Learning what a nanobody needs to hold janus-A

Target, the sex-regulated protein janus-A from Ditrysia (possibly one domain of it): MASAANVPVVDIDPEGVFKYILINLYDKNRSESEPQKVLVRGYKRCNYHSDIFDEVQAKLSPLDCEPLGGGRISHDAENKKIHIYGYSQGYGKADHEITAKLVKEAYPAYTITISDEGLPPPPACPCK
Starting nanobody, the first parent sequence, with residues counted sequentially along each chain: EVQLVESGGGLVQAGGSLRLSCVASGIDISNLHMAWYRQPPGNERDWVATITPTLIQYADSVKGRFTVSRDNAKNTLYLQMNSLEPEDTATYYCWDIDNKIWGQGTLVTVSS

Co-folded model of the target and the binder:
């Protein structure tokens, strides 16, 4: 009985440095609806960003998931600090500002920081 | 329809205790990030506590006096408030972080 309402927005490992991905979650076929939630998922047990996505997609079936980019999270539970940085080679760089906002809502007592280092600036695009 | 309904508020003397309840319907809160907020008279809502499946966090002003818990079988979030002070007077709200849903609130008045 899968429902987007029962899916937490942030689910990340409680300590350590691990890869994370930002995900659109849909109740229905994504061609028929707007995303219901944006999710943050990161697990030390996952060696690749795609491992995280595959695990999440399998767990949330038949809800549909779409990766929005990735990075890394450094979760220092002792000092209540989370640092969000990096990118996924396969999925690209997640918008870490979005991730930080979502994580801060789930971890109000924490200091949340981001770094956009690790990707070159994109070239100027003449298209719209 | 998703609803959060708080109860247990009332008038209590300073030093006293109250337990607030927040019963959820239309969702299963067992894996969700749930929170308590409070709004003192004439002020903005202030964060009180957050509970996740793996972590509990408290505002510094209530740490050591308030305890948040949940009973997943009853789909209910609790706030045990001990050693109440007049500054704890507020309307207390249950908040579903993952779906952005507020409860209706329950008034707690702490008299000196």
Every structure and every effect on binding described here was computed, by scoring interfaces that a structure prediction model built; nothing was measured.

1. Q: Is the double replacement T54→R (CDR2) plus K100→Q (CDR3) deleterious to binding of the target?
A: Yes, severely so by prediction, and the candidate is dropped. In the parent sequence T54 has no lasting contact, while K100 forms a salt bridge with the target's E105. Glutamine carries no charge, so losing that attraction may contribute. The model finds no reliable placement for the candidate, so its new contacts can't be read.

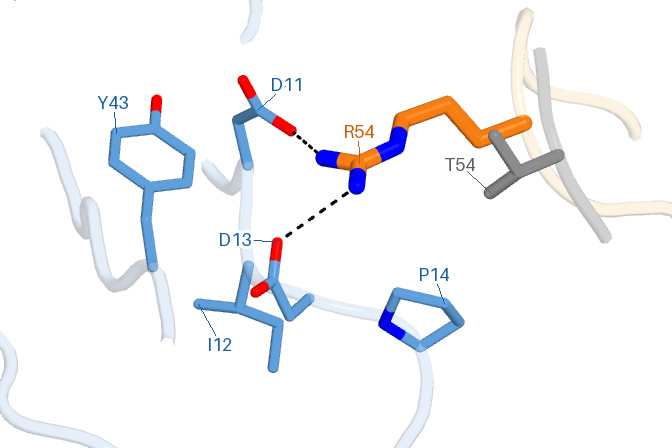
The T54→R replacement, with the old side chain in gray, the new one in orange and target residues, including D11, D13 and Y43, in blue. The close-ups each come from a single predicted structure, whose polar contacts are dashed; the text goes by what most predictions agree on, which may be fewer bonds.

2. Q: Where does the candidate with I97→Y and N99→D, both in CDR3, stand relative to the parent sequence in binding the target?
A: Far behind it, the model predicts, so the parent sequence stays. I97 rests against the target's E105. N99 lies against A5, and its side chain hydrogen-bonds to A5's backbone and to K37. The candidate's own pose is unreliable. An aspartate near a lysine isn't an obvious problem, so these contacts don't explain the size of the loss.

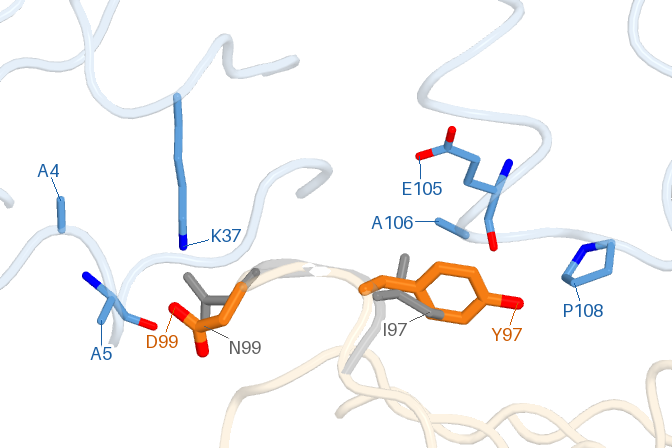
I97→Y and N99→D laid onto the parent pose, near target residues A5, K37 and E105.

3. Q: What is the expected affinity change for L55→Y (CDR2) with I97→G (CDR3)?
A: An increase, and both replacements enter the parent sequence. L55 only packs against the target's Y107; Y55 keeps that contact and adds a side-chain hydrogen bond to A106's backbone. G97 gives up the contact with E105, and T50 and Q57 lose some of theirs. The tyrosine's added polar contact may outweigh these losses, though the pair was never separated.

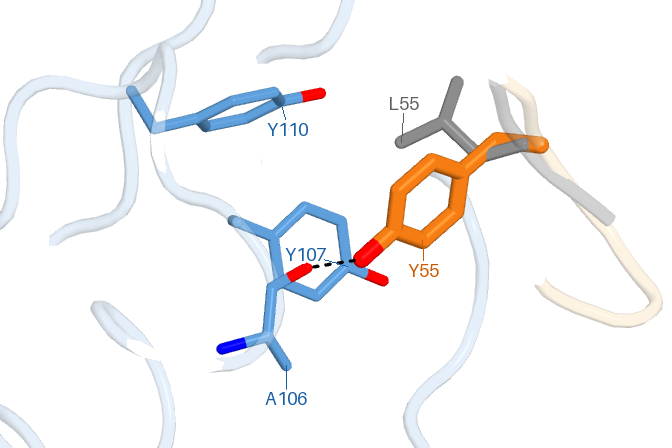
The L55→Y replacement beside target residues A106, Y107 and Y110.

4. Q: Does combining Y55→I (CDR2) with D98→N (CDR3) make this a weaker binder of the target?
A: Yes, much weaker by prediction, and neither is kept. Y55 holds A106 and Y107. D98 lies against the target's P8 and V9, its side chain bonds to V9's backbone, and its own backbone bonds to K37. Asparagine is close in size to aspartate but uncharged, which may matter near a lysine. No dependable pose emerges to show what replaces these contacts.

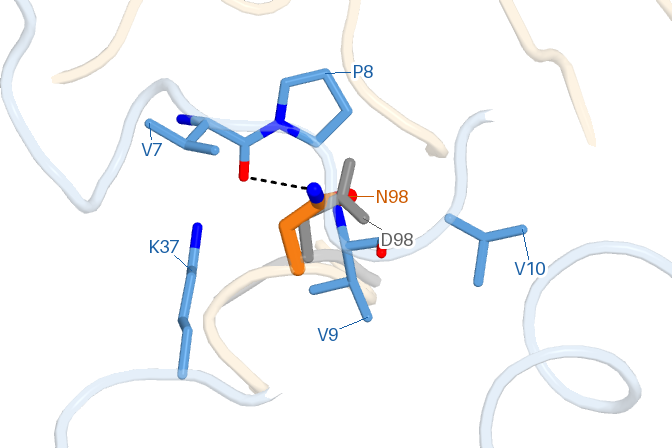
The D98→N replacement near target residues P8, V9 and K37.

5. Q: What's the verdict on L32→N (CDR1) together with Y55→D (CDR2)?
A: Unfavourable, with far weaker predicted binding; the parent sequence is unchanged. L32 sits against the target's N6 and P8, and Y55 against Y107. Both replacements are smaller and more polar, so they probably fill these contacts poorly. The modelled pose is too uncertain to say more, or to divide the blame.

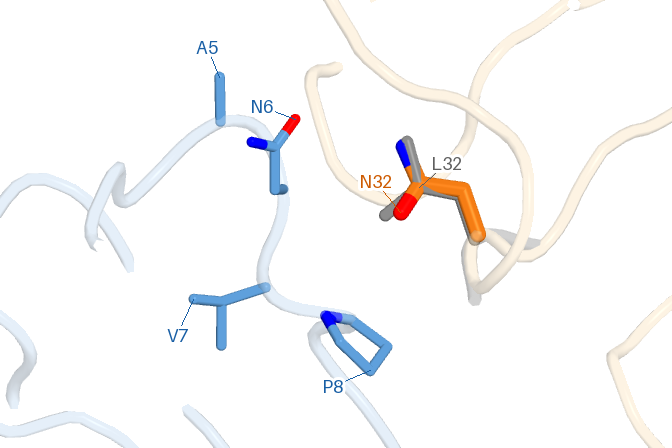
L32→N laid onto the parent pose, near target residues N6 and P8.

6. Q: Is Y55→L (CDR2) with D98→S (CDR3) deleterious to binding of the target?
A: Yes, strongly, according to the model, and the candidate is set aside. Leucine can't make the side-chain hydrogen bond that Y55 makes to A106's backbone. Serine is smaller than aspartate and uncharged, so it may not hold P8, V9 and the region near K37 as D98 does. The candidate has no trustworthy pose in which to check this.

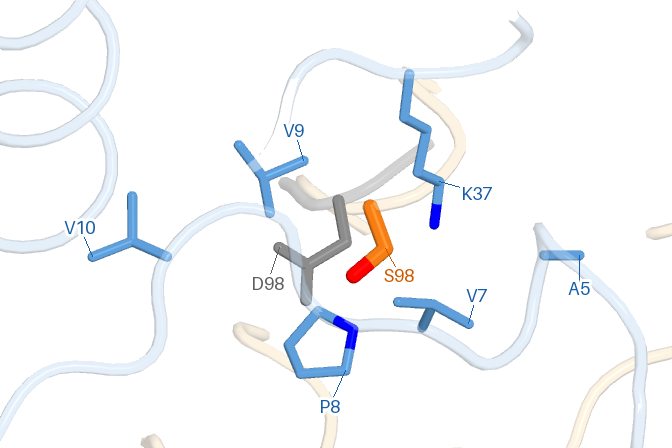
D98→S laid onto the parent pose, near target residues P8, V9 and K37.

7. Q: Where does the candidate carrying L32→F (CDR1) and N99→K (CDR3) stand relative to the parent sequence in binding the target?
A: A long way behind in predicted binding, so it goes no further. N99 hydrogen-bonds to the target's K37 and to A5's backbone; a lysine there would bring a second positive charge towards K37, a likely source of repulsion. Phenylalanine is also bulkier than the leucine that meets N6 and P8. The placement is unresolved, and the two effects can't be told apart.

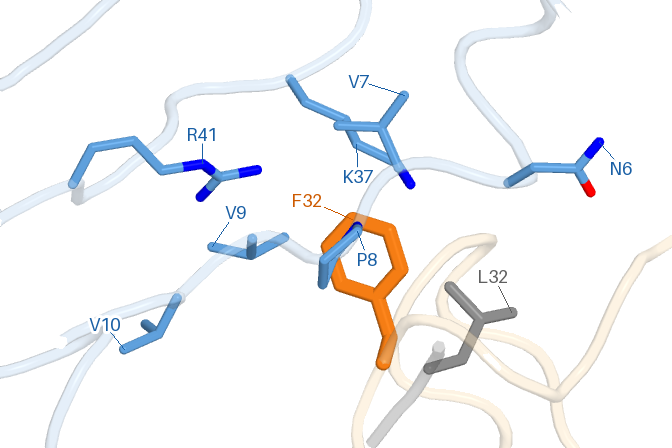
L32→F laid onto the parent pose, near target residues N6, P8 and V9.

8. Q: What is the expected affinity change for T50→I (CDR2) plus D98→Y (CDR3)?
A: A large decrease, leaving the parent sequence in place. T50 makes only light contact with the target's A106 and P108, whereas D98 engages P8, V9 and K37. Tyrosine is much larger than aspartate and lacks its charge, so it may not fit the same space. The model offers no settled pose to confirm that.

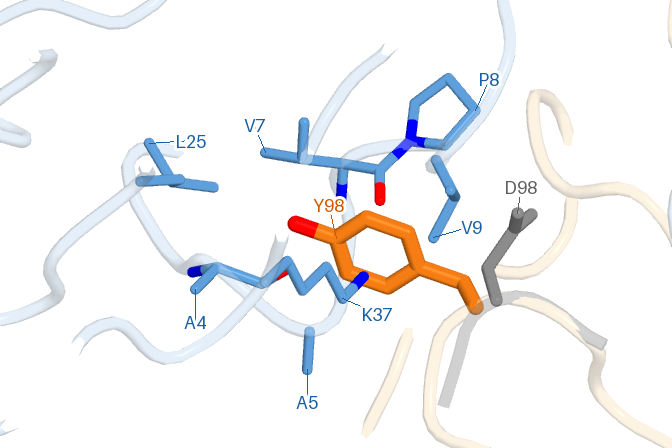
D98→Y laid onto the parent pose, near target residues P8, V9 and K37.

9. Q: Does D28→L (CDR1) with Q57→W (CDR2) make this a weaker binder of the target?
A: Yes, weaker by prediction, though not drastically, and the parent sequence stands. Position 28 still bonds through its backbone to the target's N6. W57 keeps the contact with Y110 and gains one with Y107. Elsewhere, H33 loses its side-chain hydrogen bond to V10's backbone. Perhaps the added aromatic contact doesn't repay that loss.

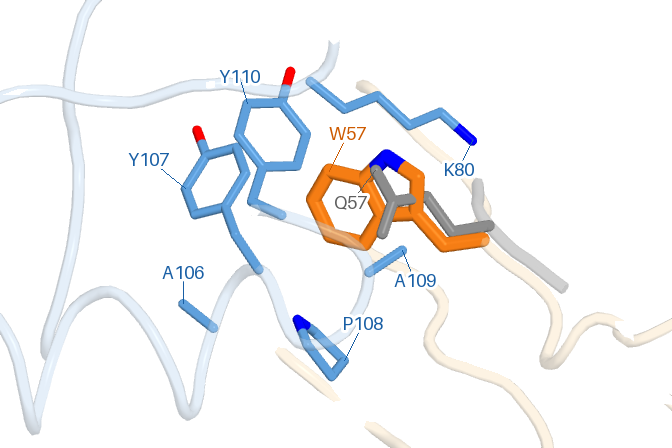
The Q57→W replacement among target residues Y107, A109 and Y110.

10. Q: What's the verdict on N31→Q (CDR1) and N99→V (CDR3)?
A: Unfavourable: predicted binding falls sharply, and both are discarded. N31 merely grazes the target's P8. N99 does more, with side-chain hydrogen bonds to K37 and to A5's backbone. Valine's side chain can't form hydrogen bonds, a plausible reason for the drop, but the uncertain pose leaves it untested.

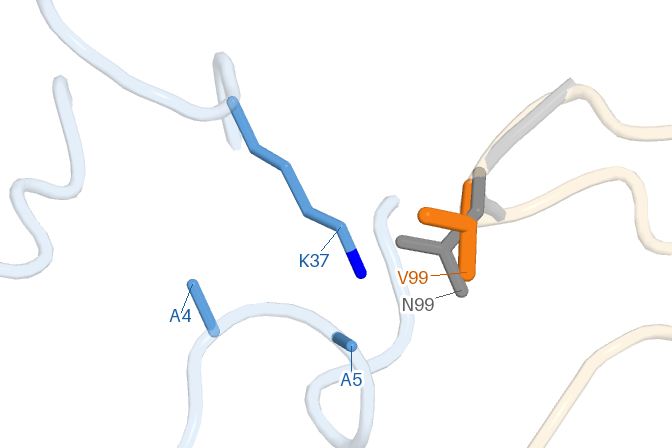
N99→V laid onto the parent pose, near target residues A4, A5 and K37.

11. Q: Is N31→H (CDR1) combined with D98→I (CDR3) deleterious to binding of the target?
A: Yes, heavily so in the prediction, and the parent sequence continues. N31 has little contact to lose. D98 has its hydrogen bond to V9's backbone, and isoleucine, being purely greasy, can't supply one from its side chain. That may be the main cost, although no firm pose supports it and histidine was changed in alongside.

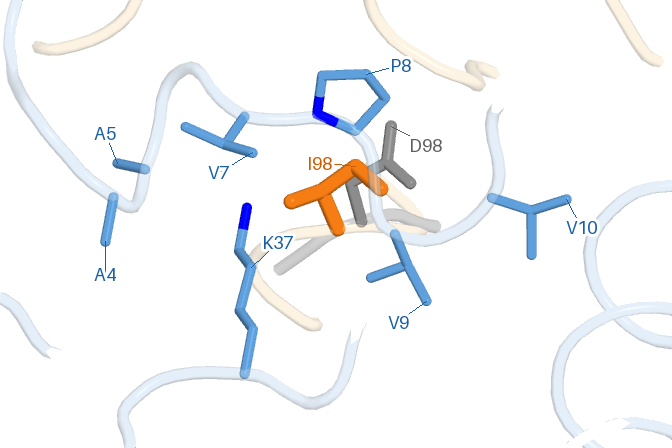
D98→I laid onto the parent pose, near target residues P8, V9 and K37.

12. Q: Where does the candidate with H33→N (CDR1) and Y55→E (CDR2) stand relative to the parent sequence in binding the target?
A: Ahead of it, by prediction, so both replacements are carried forward. E55 gives up the bond to A106's backbone but forms a salt bridge with the target's K80, hydrogen-bonds to Y110 and still lies against Y107. T50 and Q57 also regain contacts. N33 touches V10 and A106 only lightly, where H33 had bonded to V10's backbone. The new charge pairing with K80 is a likely benefit, but the replacements arrived together.

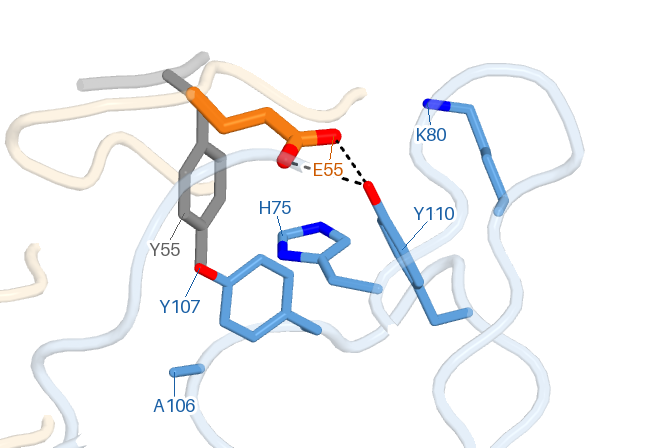
The Y55→E replacement near target residues K80, Y107 and Y110.

13. Q: What is the expected affinity change for T52→L with E55→F, both in CDR2?
A: A decrease, so the parent sequence keeps E55. L52 grazes the target's A106 just as T52 did. F55 still meets Y107 but loses the salt bridge with K80 and the contacts with Y110, and Q57 loses contacts too. Phenylalanine has no charge to offer K80, which probably costs more than its aromatic ring brings.

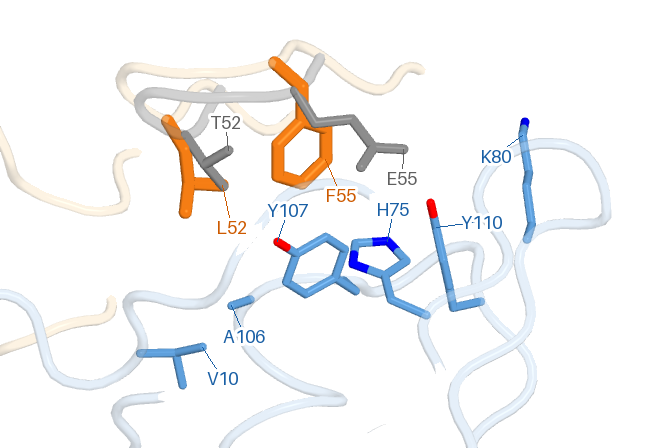
T52→L and E55→F near target residues K80, A106, Y107 and Y110.

14. Q: Does N31→I (CDR1) with G97→I (CDR3) make this a weaker binder of the target?
A: No, a stronger one, the model predicts, and both join the parent sequence. I31 now rests against the target's N6, where N31 only skimmed P8. I97, the residue the starting design had, restores contact with E105. D98 loses its contact with V9's side chain but keeps its other bonds. Larger greasy side chains may simply cover more of the target, though which one matters more is unknown.

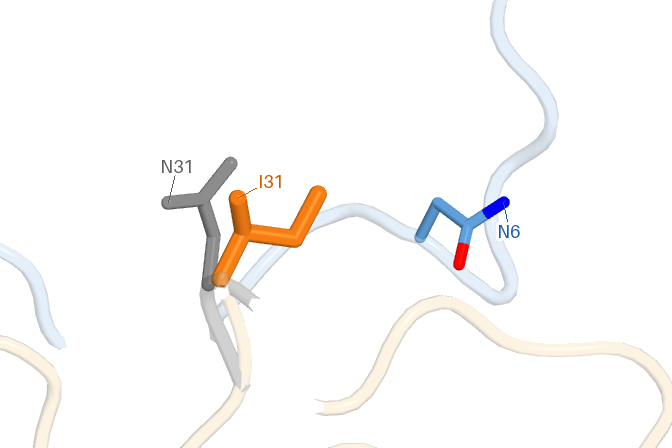
The N31→I replacement beside the target's N6.

15. Q: What's the verdict on L32→T (CDR1) plus N99→E (CDR3)?
A: Unfavourable, with much weaker predicted binding, and the candidate is rejected. T32 loses all steady contact with N6, V7 and P8. E99 gains a salt bridge with the target's K37 but loses its bond to A5's backbone, and the backbone bond from D98 to K37 goes too. Threonine is probably too small to replace leucine here, and the new charge pair doesn't rescue the candidate.

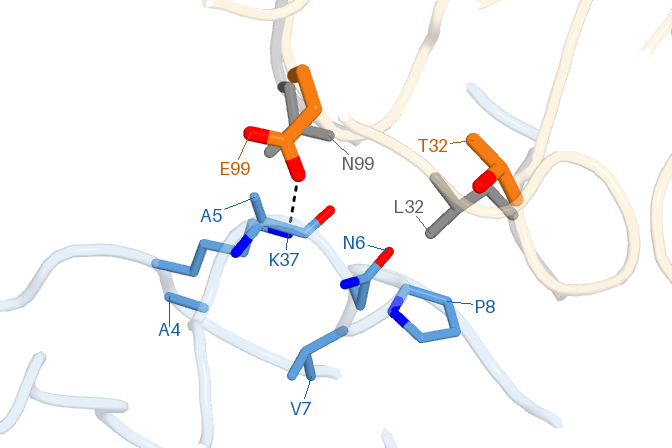
L32→T and N99→E near target residues A5, N6, P8 and K37.

16. Q: Is E55→D (CDR2) with D98→E (CDR3) deleterious to binding of the target?
A: Yes, by a wide margin in the prediction, so the parent sequence remains. D55 loses the salt bridge with the target's K80 and all but a light touch on Y110. E98 keeps its contact with P8 and its bond to V9's backbone, but its backbone no longer bonds to K37. Charge is unchanged at both positions, so side-chain length is the likely issue.

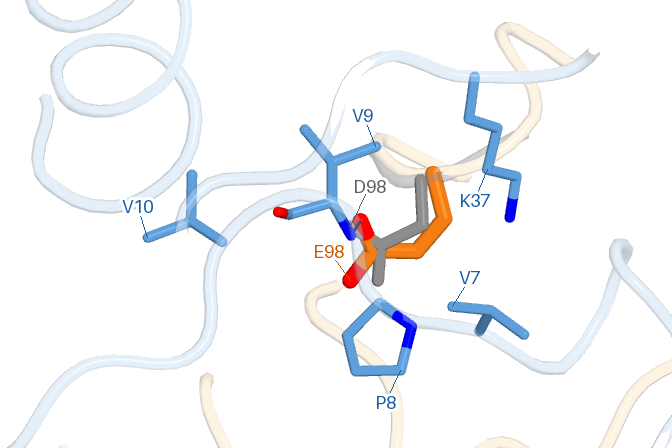
The D98→E replacement near target residues P8, V9 and K37.

17. Q: Where does the candidate with N33→V (CDR1) and T54→M (CDR2) stand relative to the parent sequence in binding the target?
A: Behind it in predicted binding, by a moderate step, so it is not adopted. M54 gains contact with the target's P14. V33 lies against A106 but loses the side-chain hydrogen bond that N33 makes to V10's backbone. Valine can't make such a bond, which may outweigh the extra greasy contact.

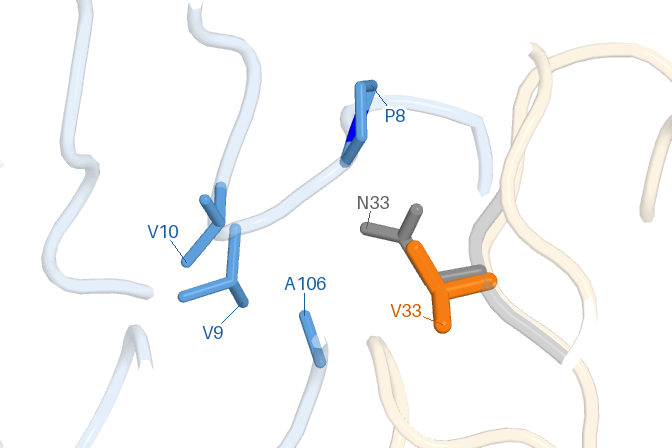
The N33→V replacement near target residues V9, V10 and A106.

18. Q: What is the expected affinity change for T50→H (CDR2) and D98→L (CDR3)?
A: A steep decrease, and the parent sequence holds. T50 sits against the target's P108, and D98 bonds to V9's backbone while lying against P8. Leucine has neither the charge nor the hydrogen-bonding ability of aspartate, a probable weakness. With no dependable pose, histidine's share stays unknown.

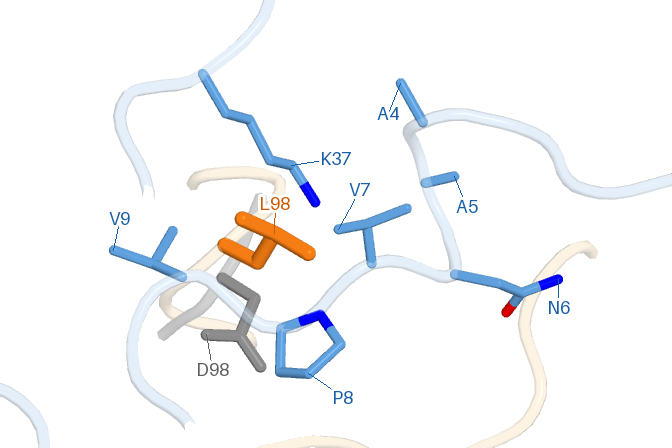
D98→L laid onto the parent pose, near target residues P8, V9 and K37.

19. Q: Does I97→V with D98→I, both in CDR3, make this a weaker binder of the target?
A: Yes, far weaker by prediction, and neither is retained. V97 is a modest trim of the isoleucine that meets the target's E105. I98 again replaces a charged side chain with a greasy one, the likelier problem, though the pose is too unsure to show how either residue sits.

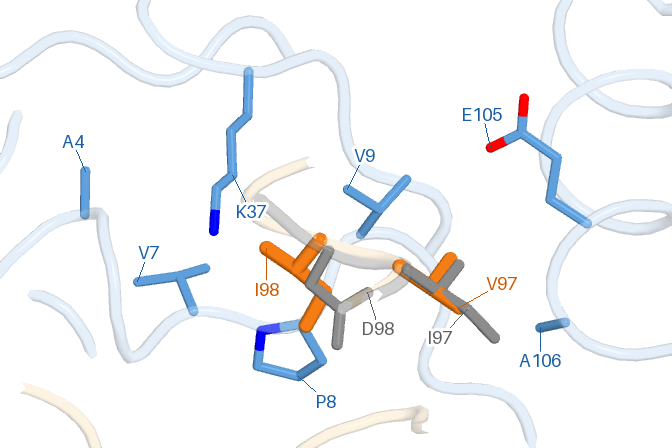
I97→V and D98→I laid onto the parent pose, near target residues P8, V9, K37 and E105.

The best design overall is the parent sequence that emerged from candidate 14. It differs from the start by N31→I, H33→N and L55→E, and is predicted to bind far better.
Final design: EVQLVESGGGLVQAGGSLRLSCVASGIDISILNMAWYRQPPGNERDWVATITPTEIQYADSVKGRFTVSRDNAKNTLYLQMNSLEPEDTATYYCWDIDNKIWGQGTLVTVSS

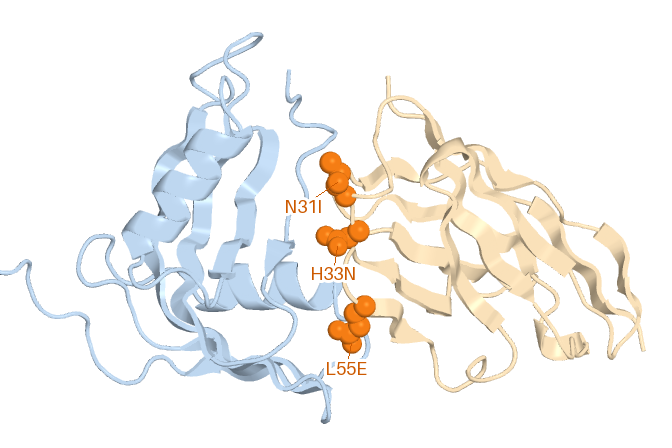
The whole final complex, with the target in pale blue, the binder in pale orange and the side chains that differ from the start as orange spheres.

What does this target want from a binder? The predictions favor a CDR3 that keeps D98 and N99, which hold the target's stretch from A5 to V9 and K37. Every replacement tried at either position ranked far worse, whether greasy, polar or charged, though always alongside another change. K100, paired with E105, looks worth keeping on the evidence of one shared trial.

In CDR1, the predictions favor leucine at 32, against N6, V7 and P8; smaller and bulkier residues both came with large losses. A greasy residue at 31 and a hydrogen-bonding one at 33 also look favorable, with less certainty.

In CDR2, position 55 suits a negative charge long enough to reach K80: glutamate came with a gain, while aspartate and phenylalanine came with losses. Q57 serves well as it is, bonding to the backbone of A106 and A109. At 97, isoleucine is in the best design, but glycine was once part of an improvement, so that preference is weaker.

Avoid trading hydrogen bonds for greasy or aromatic bulk, and avoid assuming that a new salt bridge will make up for contacts lost around it. Because the replacements came in pairs, single changes would be the clearest next test.